# Antibody Fv design against a bacterial DUF86 domain-containing protein

Target sequence: MQRKTAKYLEDIREAAAAIREFVSGRSLADYRCDAMMRSAVERKFEIIGEAVRRIAAHDPETAARIGDQGRIISFRNVLIHGYDLIDDDEVWRVIHDHLPQLESDIGELLSGK

Starting Fv: VH: QVQLQESGPGLVAPSQSLSITCTVSGFSLTDHDVNWVRQPPGKGLEWLGMIDYDGDTFYNSALKSRLSISKDNSKSQVFLKMNSLHTDDTARYYCARDEGTLIVYWGQGTTLTVSS VL: DIVLTQSPASLSASVGETVTITCRASGNIFIDLAWYQQKQGKSPQLLVYYANRLEDGVPSRFSGSGSGTQYSLKINSLQPEDFGSYYCQHNLQIPYTFGGGTKLEIK

In silico complex, binder last:
């Protein structure tokens, strides 16, 4: 694994952990009503997506072990464009349905397993 | 207000090298990616490569061995270099700026003819 | 690399007709697909982004649809100014590849 790739993997892990902390103890209803929390989560997903995009561009063998990389990159692309139809319920769904697998993939890559 | 303008040699002999300059205005090269796209006469668009805001470069895999992209942020210029030209490299060459990951702002393009 | 296969390569239609152009991707590009129009001798211009969003200033007779690997551009009630070439392009990740193009001739 390249040294740059390890840095990007750490950035993903840190951003994912921040998302976990931001939404800890919160409901979807809380998420819908808290613009600061939504902005913070969106920013962390942008960081995650950018890191995945950079790994995919420069270290495709490592990127292949991130099973959901295309979804993560596409999600980032929509977020940075300021797409009017950012669906808060969909962001919430990504946190719960897709973030755990990403965290697992990143943990395996960082541990060498 | 965003503008890109290509300038190049127009006519080049086979086996020589191409150098095209893209001069930009209305934005900073430290904030945006610049793409290169070409179009042979009567044919479609072909993405050649890109230089990102950090200066990392990415290339069309079929052309990678012959392409080099660089920039000078202080001069607002991006450079495309292509070696070992063939007549098949005859095309209109565009530089274009992103908006996010979308290519939105295009130069007018400059025509390169590769002929002896 | 994602290959975009565009069809038809050319078509002729009369003013007032409705036409559909298709683009197929070799792998999942989600909604990360754009459509460009190019008039003879001009630079390409963005028409549709993220599969179905119209760029500002684009007439509502244009519409995009699709996701995953199958996409369409539909032009209702063709006008004389719609003559030209149309290209799909994906913007999921580098390299950003183009479809082969569709030449629309109005007769």
């Amino acid at each position: 694994m390249q040294r740059k790739t390890a840095k990007y993997l750490e950035d993903i892990r840190e951003a994912a952990a921040a998302i976990r902390e931001f939404v800890s103890g919160r409901s979807l209803a809380d998420y819908r009503c808290d613009a600061m929390m939504r902005s913070a989560v969106e920013r962390k997903f942008e960081i995650i997506g950018e890191a995945v995009r950079r790994i995919a561009a420069h270290d495709p063998e490592t990127a292949a072990r991130i099973g959901d990389q295309g979804r993560i990159i596409s999600f980032r692309n929509v977020l940075i464009h300021g797409y009017d139809l950012i669906d808060d319920d969909e962001v919430w769904r990504v946190i719960h349905d897709h973030l755990p697998q990403l965290e697992s993939d990143i943990g395996e890559l960082l541990s060498g397993k | 207000q965003v503008q890109l303008q290509e300038s190049g040699p127009g006519l080049v002999a086979p086996s020589q090298s191409l150098s095209i300059t893209c001069t930009v205005s209305g934005f900073s090269l430290t904030d945006h990616d610049v793409n290169w796209v070409r179009q042979p006469p009567g044919k479609g668009l072909e993405w050649l490569g890109m230089i990102d805001y950090d200066g990392d470069t990415f290339y069309n895999s079929a052309l990678k061995s012959r392409l080099s992209i660089s920039k000078d942020n202080s001069k607002s210029q991006v450079f495309l270099k292509m070696n070992s030209l063939h007549t098949d490299d005859t095309a209109r060459y565009y530089c274009a700026r992103d908006e996010g990951t979308l290519i939105v702002y295009w130069g007018q393009g400059t025509t390169l003819t590769v002929s002896s | 690399d994602i290959v975009l296969t565009q069809s038809p390569a050319s078509l002729s239609a009369s003013v007032g007709e409705t036409v559909t152009i298709t683009c197929r991707a070799s792998g999942n590009i989600f909604i990360d697909l754009a459509w460009y129009q190019q008039k003879q001798g001009k630079s390409p211009q963005l028409l549709v982004y993220y599969a179905n969003r119209l760029e500002d200033g684009v007439p509502s007779r244009f519409s995009g649809s699709g996701s995953g690997t199958q996409y369409s551009l539909k032009i209702n009630s063709l006008q004389p100014e719609d003559f030209g070439s149309y290209y799909c392009q994906h913007n999921l990740q580098i390299p950003y590849t183009f479809g082969g193009g569709t030449k629309l001739e109005i007769k």

The starting Fv sat on a helical surface of the target. Its light chain covered the stretch from G70 to L85, while CDR-H2 faced R54, A57 and H58. Binder residues carry H: (heavy) or L: (light) and are numbered sequentially along each chain; target residues have no prefix. Nothing was measured experimentally, so all structures and binding effects are computational predictions. Each design was compared with its parent, the best design up to that point.

## Around S74 and H81

Binding under H:E99→D was predicted to be preserved. The CDR-H3 glutamate had only grazed H81, whereas the aspartate hydrogen-bonded to it through the backbone. Bonds also appeared from H:D56 to H58 and from H:T101 to N77, but brought no clear benefit, and the parent stayed.

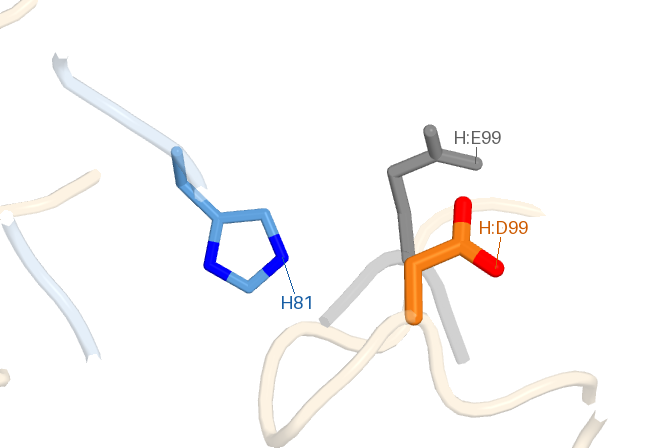
H:E99→D near H81, with the old binder laid onto the new pose, the old side chain gray, the new one orange and target residues blue. In every panel, a dashed line is a polar contact in that particular model; the discussion ignores those that don't recur across predictions.

In our computational screen, L:F30→M was predicted to weaken binding greatly. The CDR-L1 phenylalanine had lain against G70, R71 and S74, and with methionine no reliable pose emerged. Glycine leaves a flat patch on a helix, which a rigid ring probably covered better than a flexible chain.

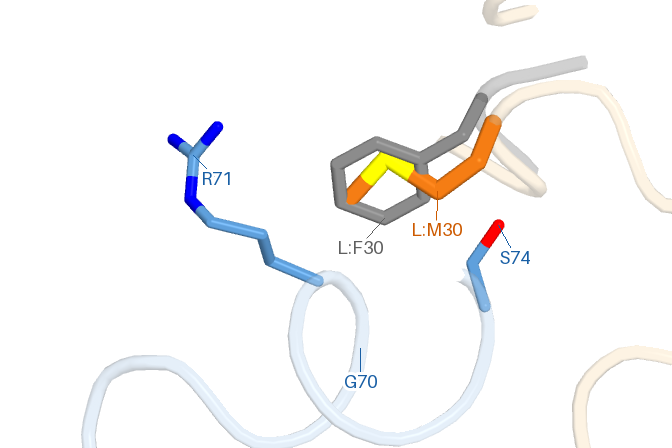
L:F30→M with G70, R71 and S74.

As far as predicted binding went, L:Y50→F was beneficial, and it became the parent. The CDR-L2 tyrosine had hydrogen-bonded to the N77 backbone and packed against N77, V78 and H81. Phenylalanine gave up the bond, kept the packing and added L85. This partly greasy patch apparently suited a plain ring better than one with a hydroxyl.

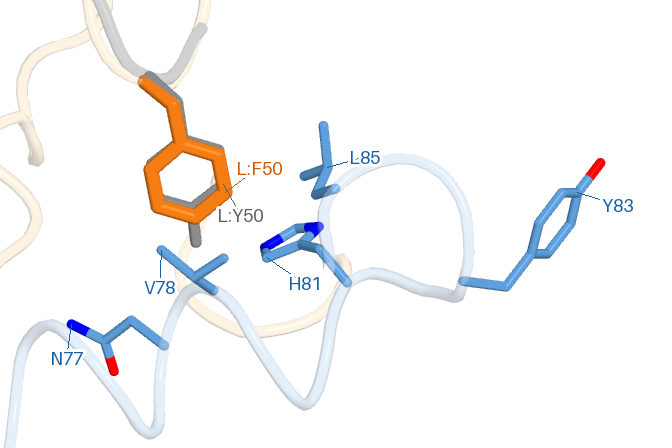
L:Y50→F with N77, V78, H81, Y83 and L85.

## CDR-L3 at R53 and N77

Engineered into the parent, L:I94→F tightened modelled binding and was carried forward. Isoleucine had scarcely reached R53, while phenylalanine packed against it, plausibly because an aromatic face pairs well with arginine. The gain came despite H:D52 now lying near the like-charged E50.

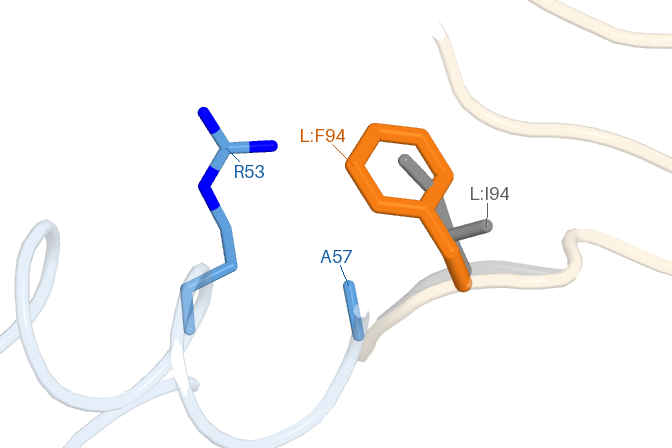
L:I94→F with R53 and A57.

Binding under L:L92→D was predicted to be severely impaired. Leucine had rested on S74, with its backbone hydrogen-bonded to N77. The aspartate design could not be placed with confidence. Losing a hydrophobic side chain and pressing a charge against the helix were both likely costs.

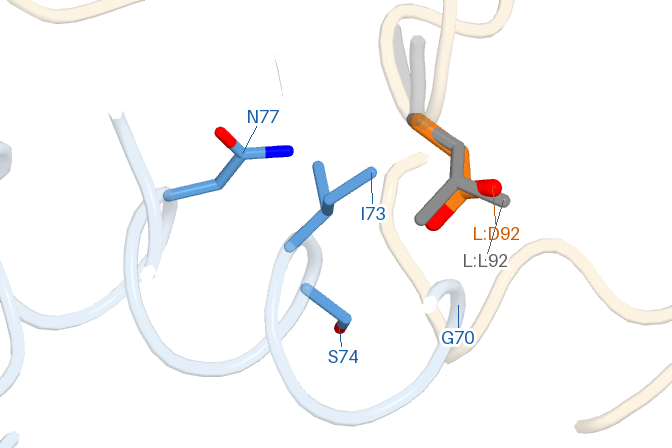
L:L92→D laid onto the earlier design's pose, with G70, I73, S74 and N77.

## The light-chain rim from S74 to L85

Our screen predicted that L:R53→K would leave binding about the same. Arginine and lysine both packed against L85 from CDR-L2, suggesting that the contact needed only a long aliphatic stem. Arginine was retained.

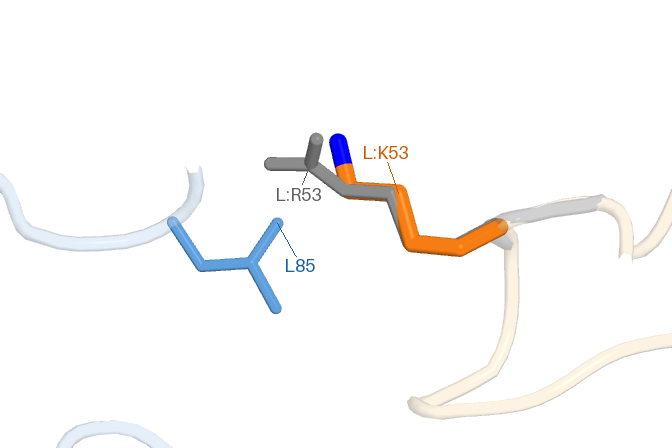
L:R53→K with L85.

For predicted binding, L:Y49→H was neutral. The framework tyrosine had leaned on H81, and the smaller histidine made no consistent contact. That packing therefore seemed to contribute little, though the parent kept its tyrosine.

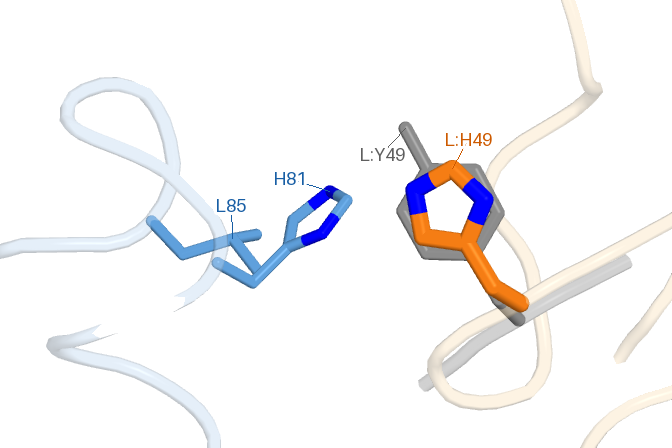
L:Y49→H with H81 and L85.

Introduced into the parent, L:I31→V preserved modelled binding. Both side chains merely brushed S74 and V78, so trimming one carbon from this CDR-L1 residue had little to disturb. The mutation was not carried forward.

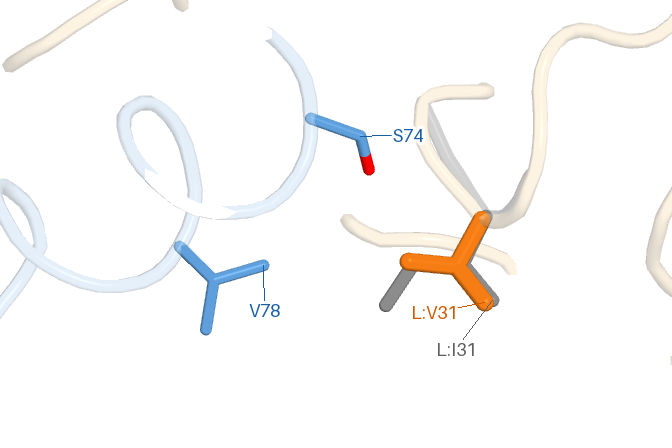
L:I31→V with S74 and V78.

## CDR-L3 at G70 and I73

Binding under L:Q93→Y was predicted to improve, and this design became the parent. Glutamine had packed against I73 alone, whereas tyrosine spread across Q69, G70 and I73. Nearby, L:Y96 gained a hydrogen bond to R53 and L:L92 lost its backbone bond to N77. Broader coverage of the flat patch around G70 probably helped, as may the new bond.

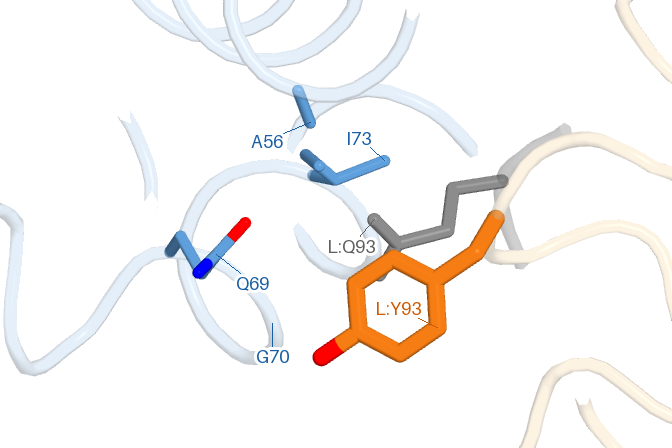
L:Q93→Y with A56, Q69, G70 and I73.

In the screen, L:L92→V was predicted to weaken binding and was dropped. Leucine by then packed against I73 and S74, while valine touched G70 and I73 instead. L:Y93 also lost I73, and L:Y96 lost its bond to R53. Together with the aspartate result, this suggested that the position needed leucine's reach as well as its hydrophobicity.

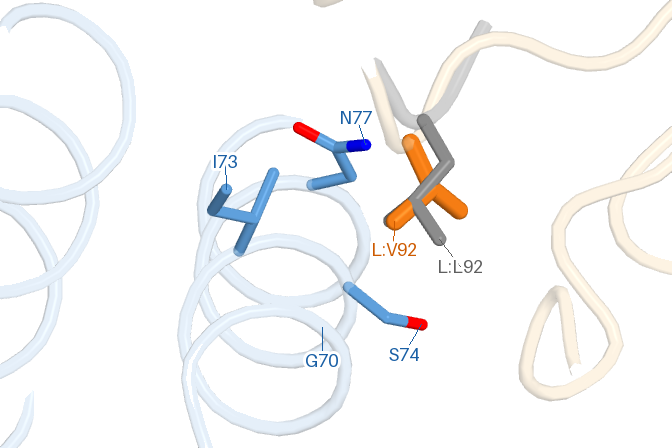
L:L92→V with G70, I73, S74 and N77.

## CDR-H2 and CDR-L3 at R53, R54 and N77

In terms of predicted binding, H:D56→E was neutral, and the parent was unchanged. Both acids formed a salt bridge with R54 and both hydrogen-bonded to and packed against H58. The extra methylene was tolerated, although L:F94 lost a contact with A57.

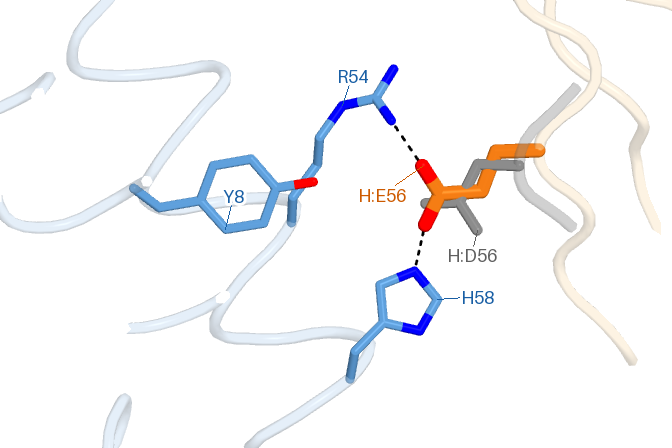
H:D56→E with Y8, R54 and H58.

Built into the parent, L:N91→M loosened modelled binding. The asparagine's backbone had hydrogen-bonded to N77, which methionine hardly touched, and L:Y49 left H81. New backbone bonds from H:E99 to H81 and H:G100 to R76 did not compensate. Neither did a salt bridge from L:R53 to D84 or the separation of H:D52 from E50. Such scattered changes suggested that the longer side chain shifted how the Fv sat.

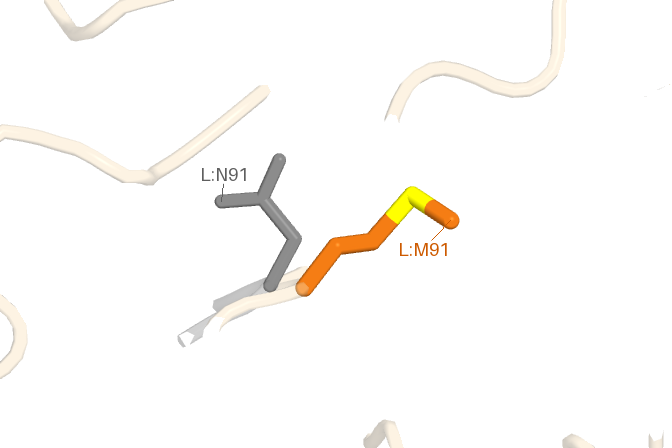
L:N91→M, with no target residue near enough to be drawn.

Binding under L:Y96→L was predicted to be impaired. Tyrosine had hydrogen-bonded to R53, but leucine, shorter and without a hydroxyl, barely reached it. H:D56 also lost its R54 salt bridge and H58 packing, and L:Y93 lost Q69. The tyrosine may thus have steadied contacts on both chains, and it was kept.

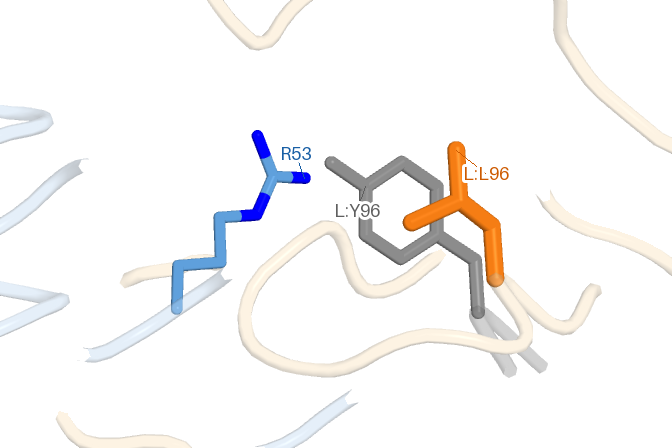
L:Y96→L with R53.

Our screen predicted weaker binding for H:D56→N. The neutral amide only grazed R54 and lost the aspartate's salt bridge and H58 contacts. H:D54 formed a salt bridge with R54 instead, without making up the loss. Since glutamate had been tolerated, position 56 seemed to depend on charge more than length.

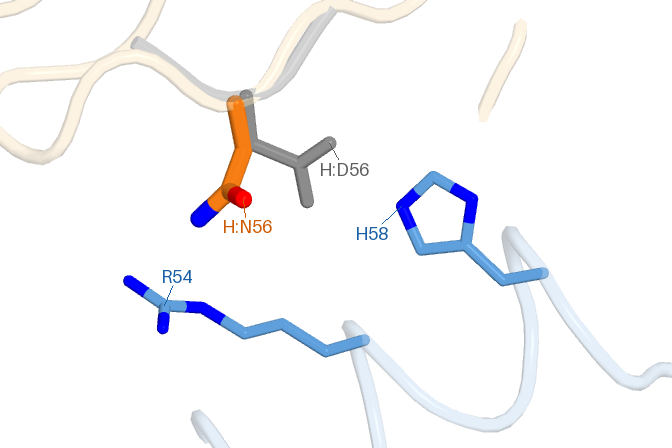
H:D56→N with R54 and H58.

As far as modelled binding went, L:N91→K was detrimental. The backbone bond to N77 survived, but L:D32 lost its hydrogen bond and packing with S74, and H:D56 no longer packed against H58. New bonds from L:F30 to S74 and L:Y93 to G70, both involving backbone atoms, did not offset this. Lysine and methionine differ in charge, so their shared length was the likelier problem.

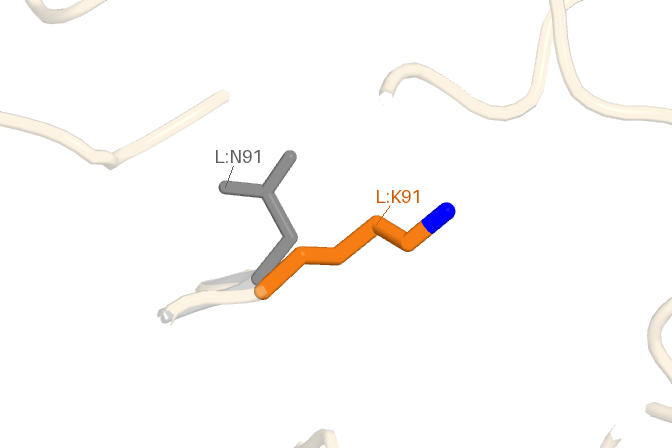
L:N91→K, with no target residue near enough to be drawn.

Placed in the parent, H:D54→E preserved predicted binding. The aspartate had bridged to R54 in the starting Fv but now made only marginal contact, and glutamate restored the salt bridge. R54 already had acidic partners, which may explain why another added little. The parent stood.

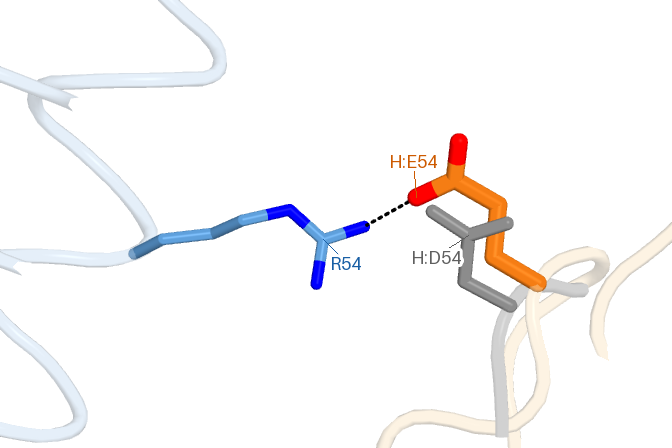
H:D54→E with R54.

## The resulting interface

The best design carried L:Y50→F/L:Q93→Y/L:I94→F. It was predicted to bind far better than the starting Fv, and its interface was modelled with confidence.

Final Fv: VH: QVQLQESGPGLVAPSQSLSITCTVSGFSLTDHDVNWVRQPPGKGLEWLGMIDYDGDTFYNSALKSRLSISKDNSKSQVFLKMNSLHTDDTARYYCARDEGTLIVYWGQGTTLTVSS VL: DIVLTQSPASLSASVGETVTITCRASGNIFIDLAWYQQKQGKSPQLLVYFANRLEDGVPSRFSGSGSGTQYSLKINSLQPEDFGSYYCQHNLYFPYTFGGGTKLEIK

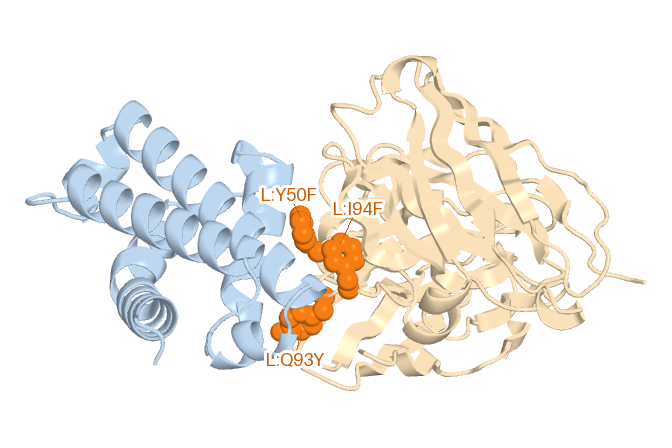
The whole final complex, with the target pale blue, the binder pale orange and side chains that differ from the start as orange spheres.

The predictions favored aromatic rings against the target's helices: L:F30 and L:Y93 around G70, L:F50 over V78, H81 and L85, and L:F94 against R53. They also favored leucine at L:92 for I73 and S74, a compact asparagine at L:91 beside N77, and tyrosine at L:96 to hydrogen-bond with R53. On the heavy chain, R54 and H58 called for an acid at H:56, either aspartate or glutamate.

Conservative changes at L:31, L:49, L:53, H:54 and H:99 made little predicted difference, even when they added polar contacts. The changes to avoid, by these predictions, were replacing the L:30 or L:96 ring with an aliphatic chain, shortening or charging L:92, lengthening L:91 and neutralizing H:56.